The target is a bacterial DUF559 domain-containing protein.

Target sequence: MDIGRARTLRKHLTEAEQRLWQELKRRQLAGMKFRRQQLIGPFIVDFVCFERRVIVEVDGGQYAEQSQYDADRTRWLEAQGYRVLRFWNNEVLAQTDAVAQAILECVDRRV

Starting binder: MTEKEERLADLANSIRAFSALIAIHEHMLATGEKIGKYVTREEVEAHSEEYKRELAEAIAEFNRVLAEL

Folding the sequences together gives this model.
Amino acid sequence: MDIGRARTLRKHLTEAEQRLWQELKRRQLAGMKFRRQQLIGPFIVDFVCFERRVIVEVDGGQYAEQSQYDADRTRWLEAQGYRVLRFWNNEVLAQTDAVAQAILECVDRRV
Amino acid sequence: MTEKEERLADLANSIRAFSALIAIHEHMLATGEKIGKYVTREEVEAHSEEYKRELAEAIAEFNRVLAEL
């Protein structure tokens, strides 16, 4: 087993990811079924609702190279029809309800 | 839209999503594209099999809901 891929193991979620999961699980947010740690092409995403093509990512911090990687990754995922929403760890921990509401508002504005 | 129609639409979206993912992953496995940099062949194979199961379940559920109309 590749330890570098430990994010596919259930016990590797960050505190912020676990906090947000409490808002997303069990179809709590407008009936959307979110799944954790799903592979889409070559990328594992934090949370995805396949029914609505929404990906939610919780980010801890970025170097310049990581930022370019994230932009390329986002562009590829968007080309597959997904909307990618990103939130910082501290944002999720400090204002979890506001993050959940922002996710809902972005989904509601989908054409 | 009725509740059942909305459910069917969501299931149809899931079926399309899983079908697309399976196609993407099968292409990666056939060509080797993007394998080895961010994801192993074994990971792609395992997730492709899981998405095939998810697809079958979504189709079965779609048919069950449709039969209730």

All structures and binding outcomes described here were predicted by computation, and none was measured in an assay.

## Variant 1: positions 6 and 17

In the binder's first helix, Glu6 was mutated to Ala and Ala17 to Leu. Glu6 had no stable contact, while Ala17 lay against target Phe50. The variant scored far below the starting design, which remained the running best. Leu17 still touched target Phe50, but binder Arg7 lost its salt bridge to target Glu51. The larger leucine may have crowded a close-fitting spot.

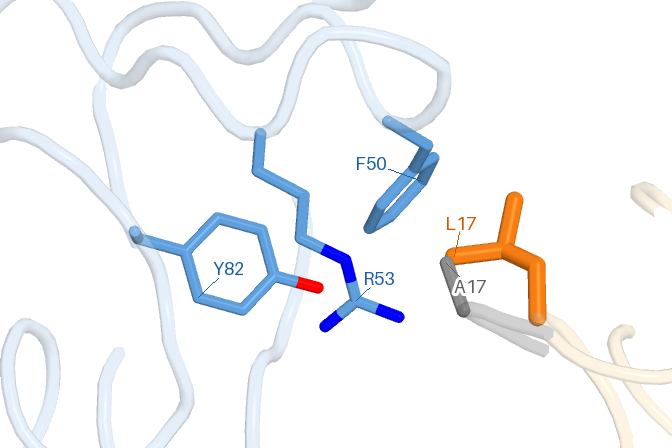
Ala17 to Leu near target Phe50, Arg53 and Tyr82, with the old side chain gray, the new one orange and target residues blue. Dashes in these pictures mark polar contacts in a single prediction; the description keeps to bonds found in a majority of the models.

## Variant 2: positions 14 and 44

Ser14 to Lys in the first helix was paired with Val44 to Pro in the second. The old residues grazed target Glu51 and Leu39, respectively. The pair was predicted to destabilize the complex severely and was dropped. No reliable pose emerged, so new contacts could not be assigned. Proline disrupts helical hydrogen bonding, and lysine may have been repelled by nearby target Arg35.

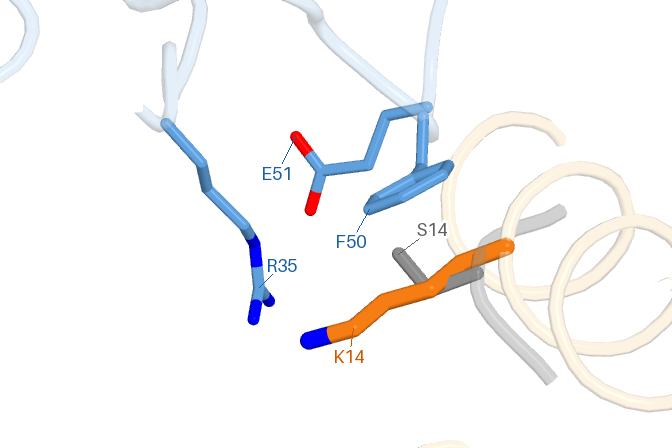
Ser14 to Lys with target Arg35, Phe50 and Glu51.

## Variant 3: positions 6 and 34

Glu6 to Ala returned with Lys34 to His, in the loop where the lysine rested on target Pro42. The variant scored level with the running best and was not kept. His34 preserved that contact, and Ala6 made none. This tolerance points to Leu17 as the likelier problem in variant 1.

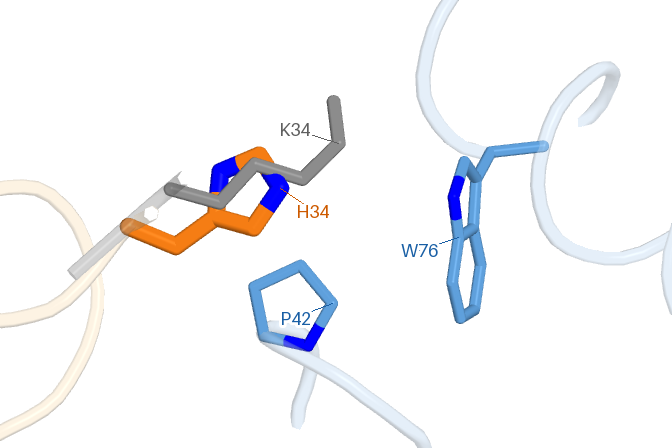
Lys34 to His with target Pro42 and Trp76.

## Variant 4: positions 16 and 18

The mutations were Arg16 to Met and Phe18 to Ser. Arg16 sat near the like charge of target Arg53, and Phe18 packed against target Phe50. This variant underperformed the running best in silico. Met16 reached target Glu51, but Ser18 had no lasting partner. Losing hydrophobic packing probably cost more than removing the repulsion gained.

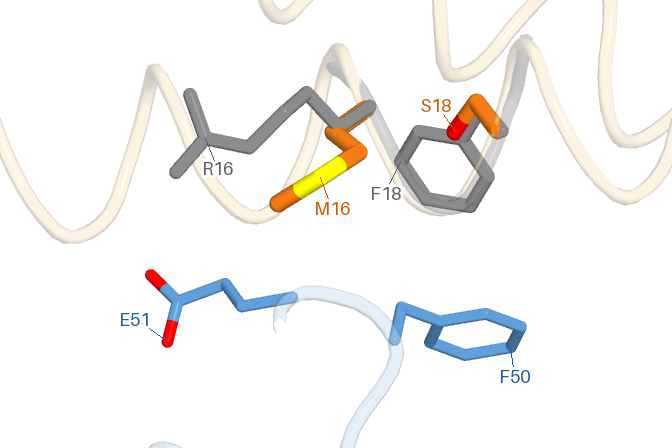
Arg16 to Met and Phe18 to Ser near target Phe50 and Glu51, with the old binder overlaid on the new pose.

## Variant 5: positions 39 and 43

Val39 to Trp changed a loop residue touching target Leu39 and Pro42, while Glu43 to Tyr changed one that only brushed target Leu39. The variant was predicted to bind more weakly than the running best. Both rings met target Leu9 and Ile44, and Tyr43 also packed on target Leu39. However, binder positions 34 and 39 both left target Pro42, suggesting that the bulk displaced the loop.

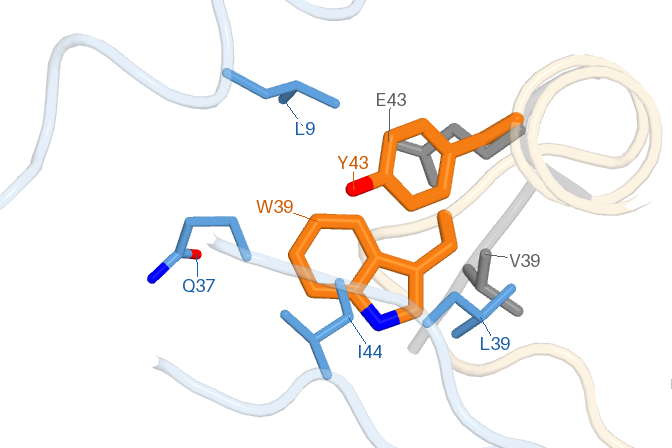
Val39 to Trp and Glu43 to Tyr near target Leu9, Leu39 and Ile44, with the old binder overlaid on the new pose.

## Variant 6: positions 28 and 54

Met28 to Ala shortened a side chain covering target Gly41 and Pro42. Glu54 to Arg reversed a second-helix charge that had paired with target Arg35. The result was inferior to the running best by the score. The binder adopted a different pose, with Ala28 out of contact and Arg54 meeting target Ala102, Glu105 and Arg109. Either lost interaction may have helped hold the original orientation.

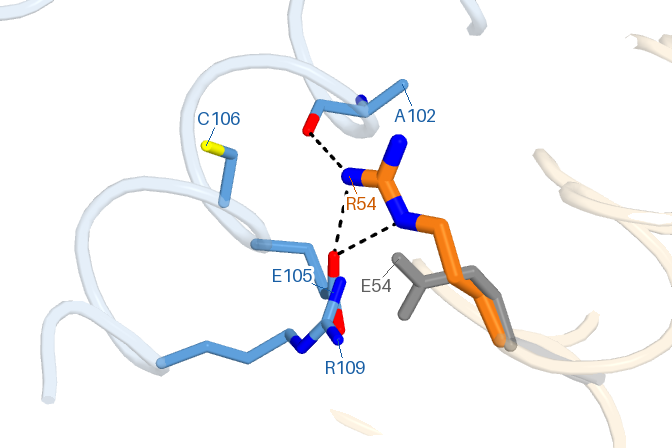
Glu54 to Arg near target Ala102, Glu105 and Arg109, with the old binder overlaid on the new pose.

## Variant 7: positions 18 and 21

Phe18 to Trp and Leu21 to Phe enlarged two residues that lay on target Phe50, with Leu21 also touching target Ile40. Predicted binding was much weaker than for the running best. Both kept their partners, while Trp18 added target Arg35 and Phe21 added target Tyr82. These contacts do not explain the loss, though overpacking is plausible.

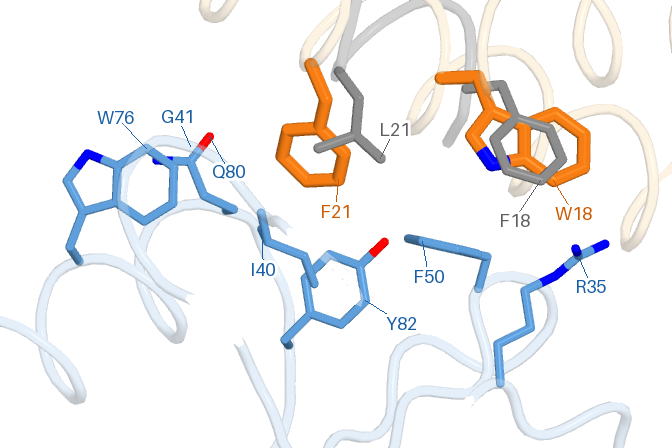
Phe18 to Trp and Leu21 to Phe with target Arg35, Ile40, Phe50 and Tyr82.

## Variant 8: positions 21 and 28

Leu21 to Phe was next combined with Met28 to Val, altering the residues over target Ile40 and Phe50 and over target Gly41 and Pro42. The variant fell far below the running best in score. Phe21 again reached target Tyr82, Val28 made no steady contact, and binder Lys34 left target Pro42. Phenylalanine may be too large here, and valine too short.

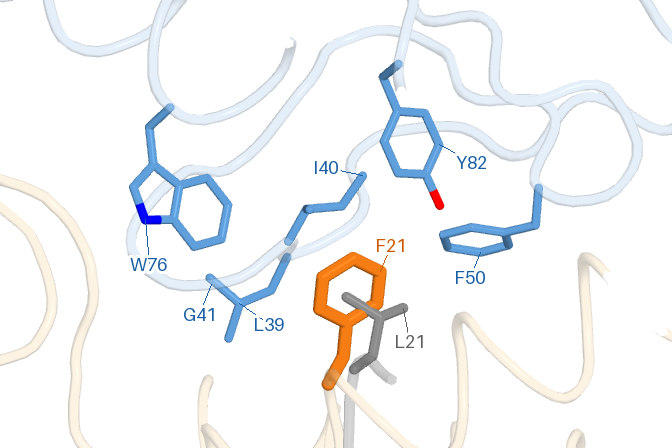
Leu21 to Phe with target Ile40, Phe50 and Tyr82.

## Variant 9: positions 9 and 14

Ala9 to Glu and Ser14 to Glu added two acids to the first helix. Ala9 had no regular partner, and Ser14 had only skimmed target Glu51. The pair was predicted to stabilize the complex and became the running best. Glu14 formed a salt bridge with target Arg35 and packed against target Glu51 despite their like charges. Since Glu9 made no steady contact, that bridge is the likelier explanation, although neither mutation was tested alone.

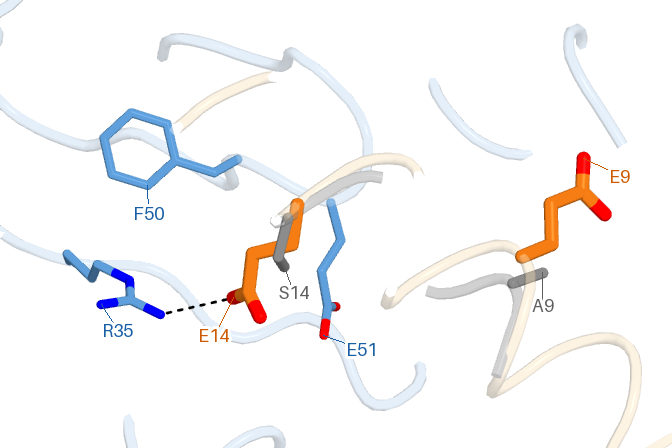
Ala9 to Glu and Ser14 to Glu with target Arg35, Phe50 and Glu51.

## Variant 10: positions 38 and 47

Tyr38 to Arg replaced a loop residue touching target Pro42, Phe43 and Tyr69. His47 to Phe replaced a second-helix residue lying on target Leu39. The variant outperformed the running best in silico and took its place. Arg38 hydrogen-bonded to target Tyr69 and packed against it, while Phe47 covered target Gln38 and Leu39. Farther away, target Arg110 gained salt bridges with binder Glu9 and Asp10 and packing with binder Glu6. Better hydrophobic cover and these charge pairs may both have contributed.

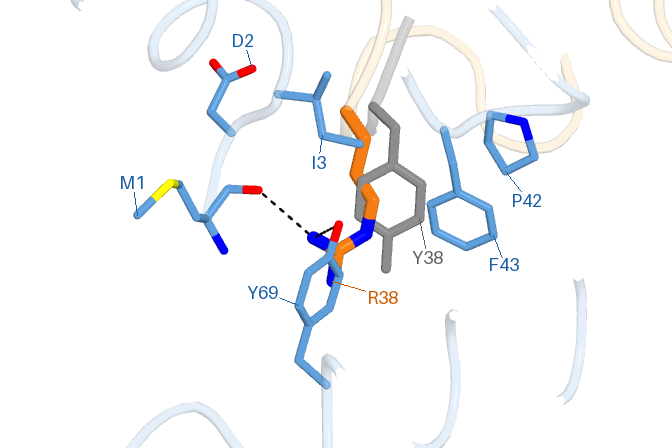
Tyr38 to Arg with target Pro42, Phe43 and Tyr69.

## Variant 11: positions 9 and 34

Glu9, now paired with target Arg110, was mutated to Tyr, and Lys34, on target Pro42, to Leu. The variant scored below the running best. Leu34 retained its contact, but Tyr9 found none, and binder Glu6 no longer packed on target Arg110. Binder Asn13 also lost its hydrogen bond to the target Glu51 backbone. Removing the acid probably loosened this end of the helix.

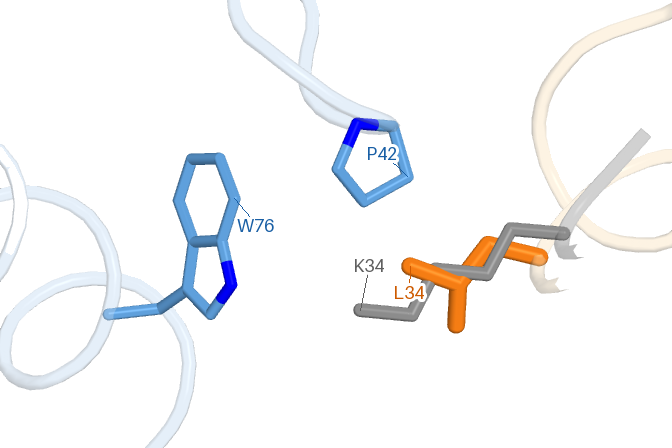
Lys34 to Leu with target Pro42 and Trp76.

## Variant 12: positions 14 and 38

Glu14 to Lys reversed the charge paired with target Arg35, and Arg38 to Tyr restored the original residue beside target Tyr69. Together they were predicted to destabilize the complex. Lys14 faced target Arg35 with a like charge, and Tyr38 packed without the hydrogen bond. Binder Arg7 and Glu9 lost their salt bridges too. Repulsion is a plausible cause, though the reversion may share responsibility.

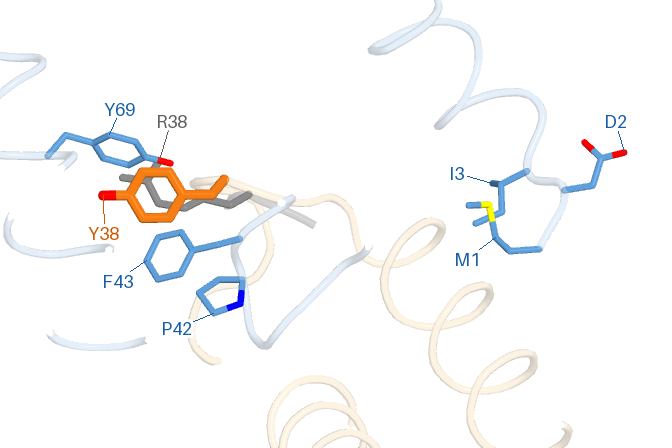
Arg38 to Tyr with target Pro42, Phe43 and Tyr69.

## Variant 13: positions 14 and 28

Glu14 to Lys was tried with Met28 to Ser, replacing the partners of target Arg35 and of target Gly41 and Pro42. By the score, this variant was greatly inferior to the running best. Lys14 again sat near target Arg35, and Ser28 lost contact. Binder Ile35 moved onto target Gly41 and Pro42, but apparently could not make up for the repulsion and the missing methionine.

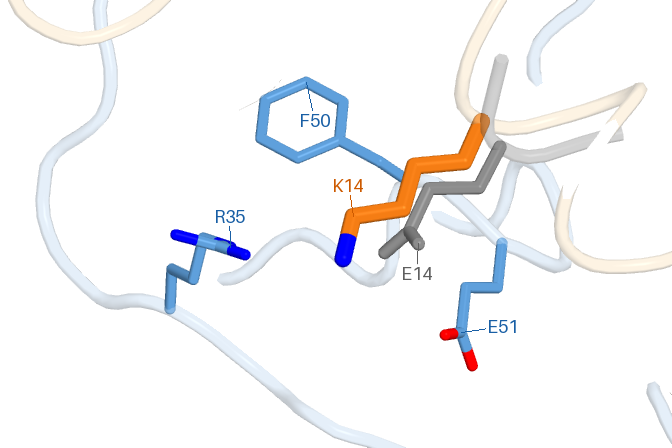
Glu14 to Lys with target Arg35, Phe50 and Glu51.

## Variant 14: positions 1 and 43

Met1 to Ala and Glu43 to Ile changed residues in marginal contact with target Arg110 and Leu39, respectively. Predicted binding was essentially unchanged, and the running best stood. Ala1 had no steady partner, and Ile43 remained at the fringe of target Leu39. Both positions seem peripheral.

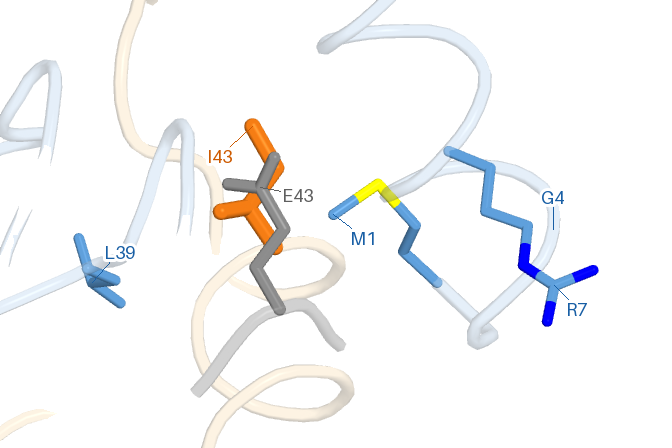
Glu43 to Ile with target Met1, Gly4, Arg7 and Leu39.

## Variant 15: positions 14 and 21

Glu14 to Met removed the partner of target Arg35, and Leu21 to Asn put a polar group over target Ile40 and Phe50. The variant matched the running best in silico without replacing it. Met14 packed on target Phe50 and Glu51, while Asn21 kept target Ile40 and hydrogen-bonded to the target Gly41 backbone. The new interactions may have offset the lost ones, so the salt bridge at position 14 appears replaceable.

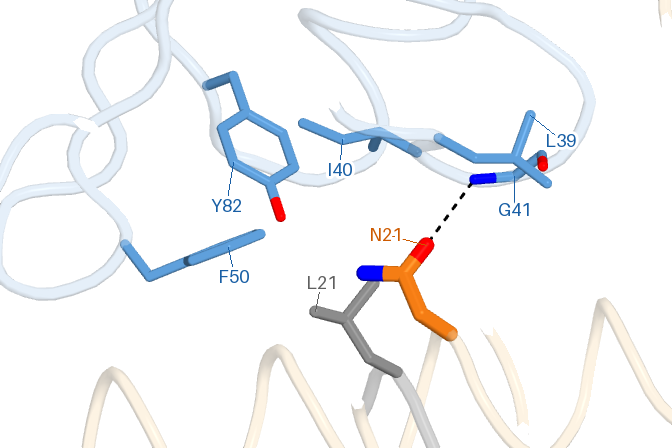
Leu21 to Asn with target Ile40, Gly41 and Phe50.

## Variant 16: positions 16 and 18

Arg16, near target Arg53, was mutated to Gly, and Phe18, on target Phe50, to Leu. The score stayed about the same, so neither mutation was kept. Gly16 hardly reached target Arg53, and Leu18 maintained the packing. Comparison with variant 4 suggests that a hydrophobic residue at 18 matters more than the arginine at 16.

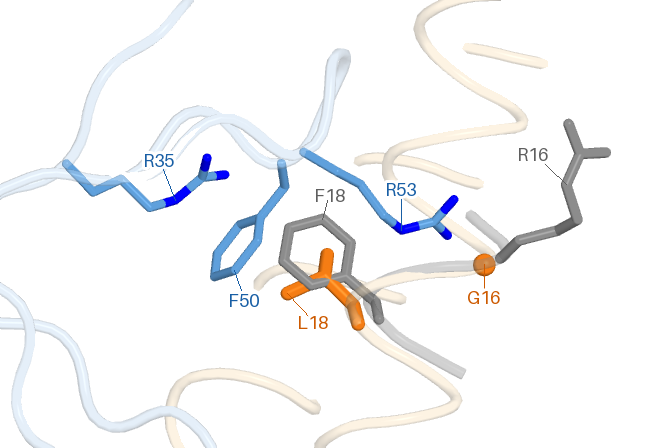
Arg16 to Gly and Phe18 to Leu with target Arg35, Phe50 and Arg53.

## Variant 17: positions 18 and 25

Phe18 to Leu, over target Phe50, was combined with His25 to Phe. His25 had packed on target Leu39 and Gly41 and hydrogen-bonded to that glycine's backbone. The pair was predicted neither to stabilize nor to destabilize the complex, and was set aside. Both residues kept their packing, though Phe25 lacked the hydrogen bond. A ring covering this surface may be enough.

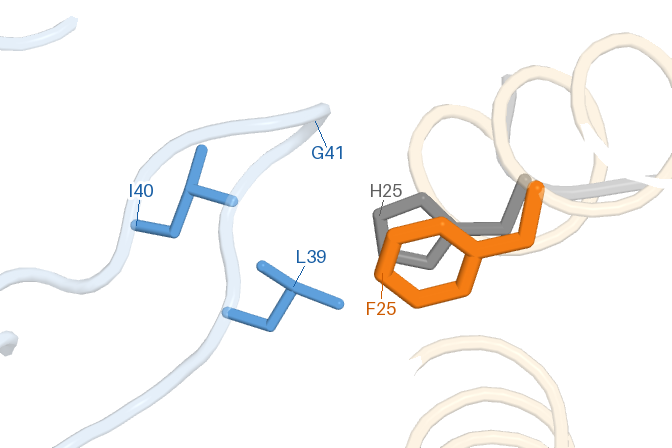
His25 to Phe with target Leu39, Ile40 and Gly41.

## Variant 18: positions 51 and 54

Tyr51 to Asp accompanied Glu54 to Arg. Tyr51 had hydrogen-bonded to target Gln38 and the target Leu39 backbone while packing on target Phe50, and Glu54 had paired with target Arg35. The variant was predicted to bind far more weakly than the running best. Both new residues hydrogen-bonded to target Gln38, but Asp51 lost the tyrosine's other contacts and Arg54 lay against the like charge of target Arg35. Lost packing and repulsion probably compounded each other.

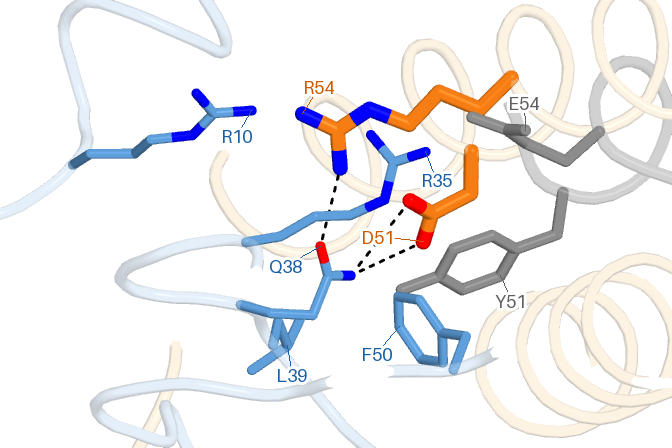
Tyr51 to Asp and Glu54 to Arg with target Arg35, Gln38, Leu39 and Phe50.

## Variant 19: positions 18 and 38

Phe18 to Leu, again over target Phe50, was paired with Arg38 to Met, removing the hydrogen-bond partner of target Tyr69. The variant scored on a par with the running best and was not adopted. Leu18 held its contact, and Met38 shifted to target Phe43. The hydrogen bond therefore seems dispensable, which hints that Phe47 mattered in variant 10.

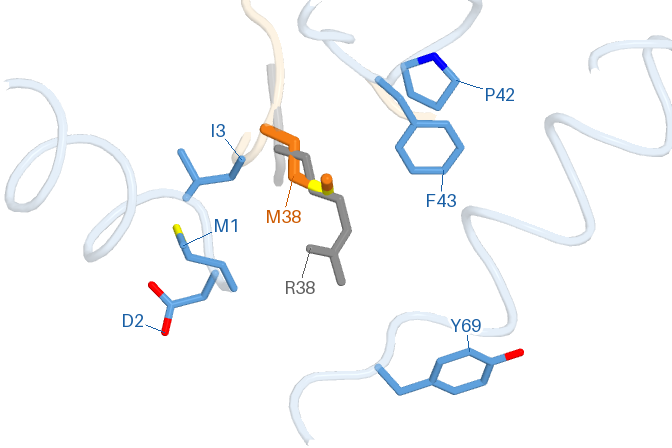
Arg38 to Met with target Pro42, Phe43 and Tyr69.

## The overall best design

Variant 10 was the overall best, carrying Ala9 to Glu, Ser14 to Glu, Tyr38 to Arg and His47 to Phe. It scored far above the starting design, with a confidently predicted interface.

Final binder: MTEKEERLEDLANEIRAFSALIAIHEHMLATGEKIGKRVTREEVEAFSEEYKRELAEAIAEFNRVLAEL

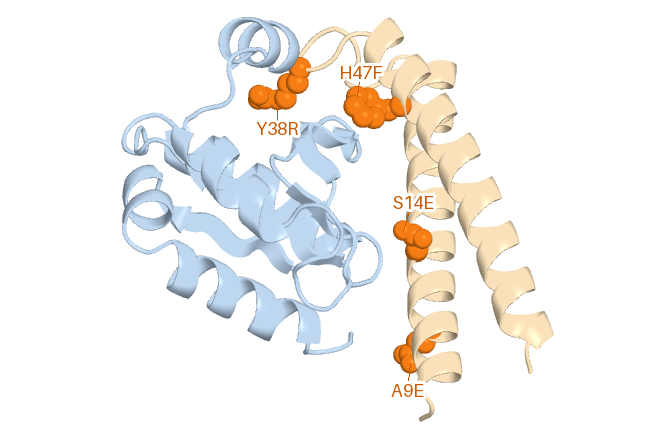
The final complex, with the target pale blue, the binder pale orange and side chains that differ from the start as orange spheres.

## What the predictions favor

The predictions favor close-fitting cover of the target's Leu39 to Pro42 stretch and Phe50. On the binder, that means a small residue at 17, Phe or Leu at 18, Leu or Asn at 21, His or Phe at 25, Met at 28, Phe at 47, and Tyr at 51 for both packing and hydrogen bonds.

Around this core, they favor binder acids facing target arginines: Glu9 and Asp10 toward Arg110, and Glu14 and Glu54 toward Arg35. Met was also tolerated at binder position 14, and either Arg or Met at 38, while positions 1, 6, 16 and 43 accepted some substitutions.

They disfavor positive charge at binder positions 14 and 54, added bulk at 17, 21 and 39, short side chains at 18, 28 and 51, and proline within the second helix. Because every variant carried two mutations, these single-position preferences remain inferences.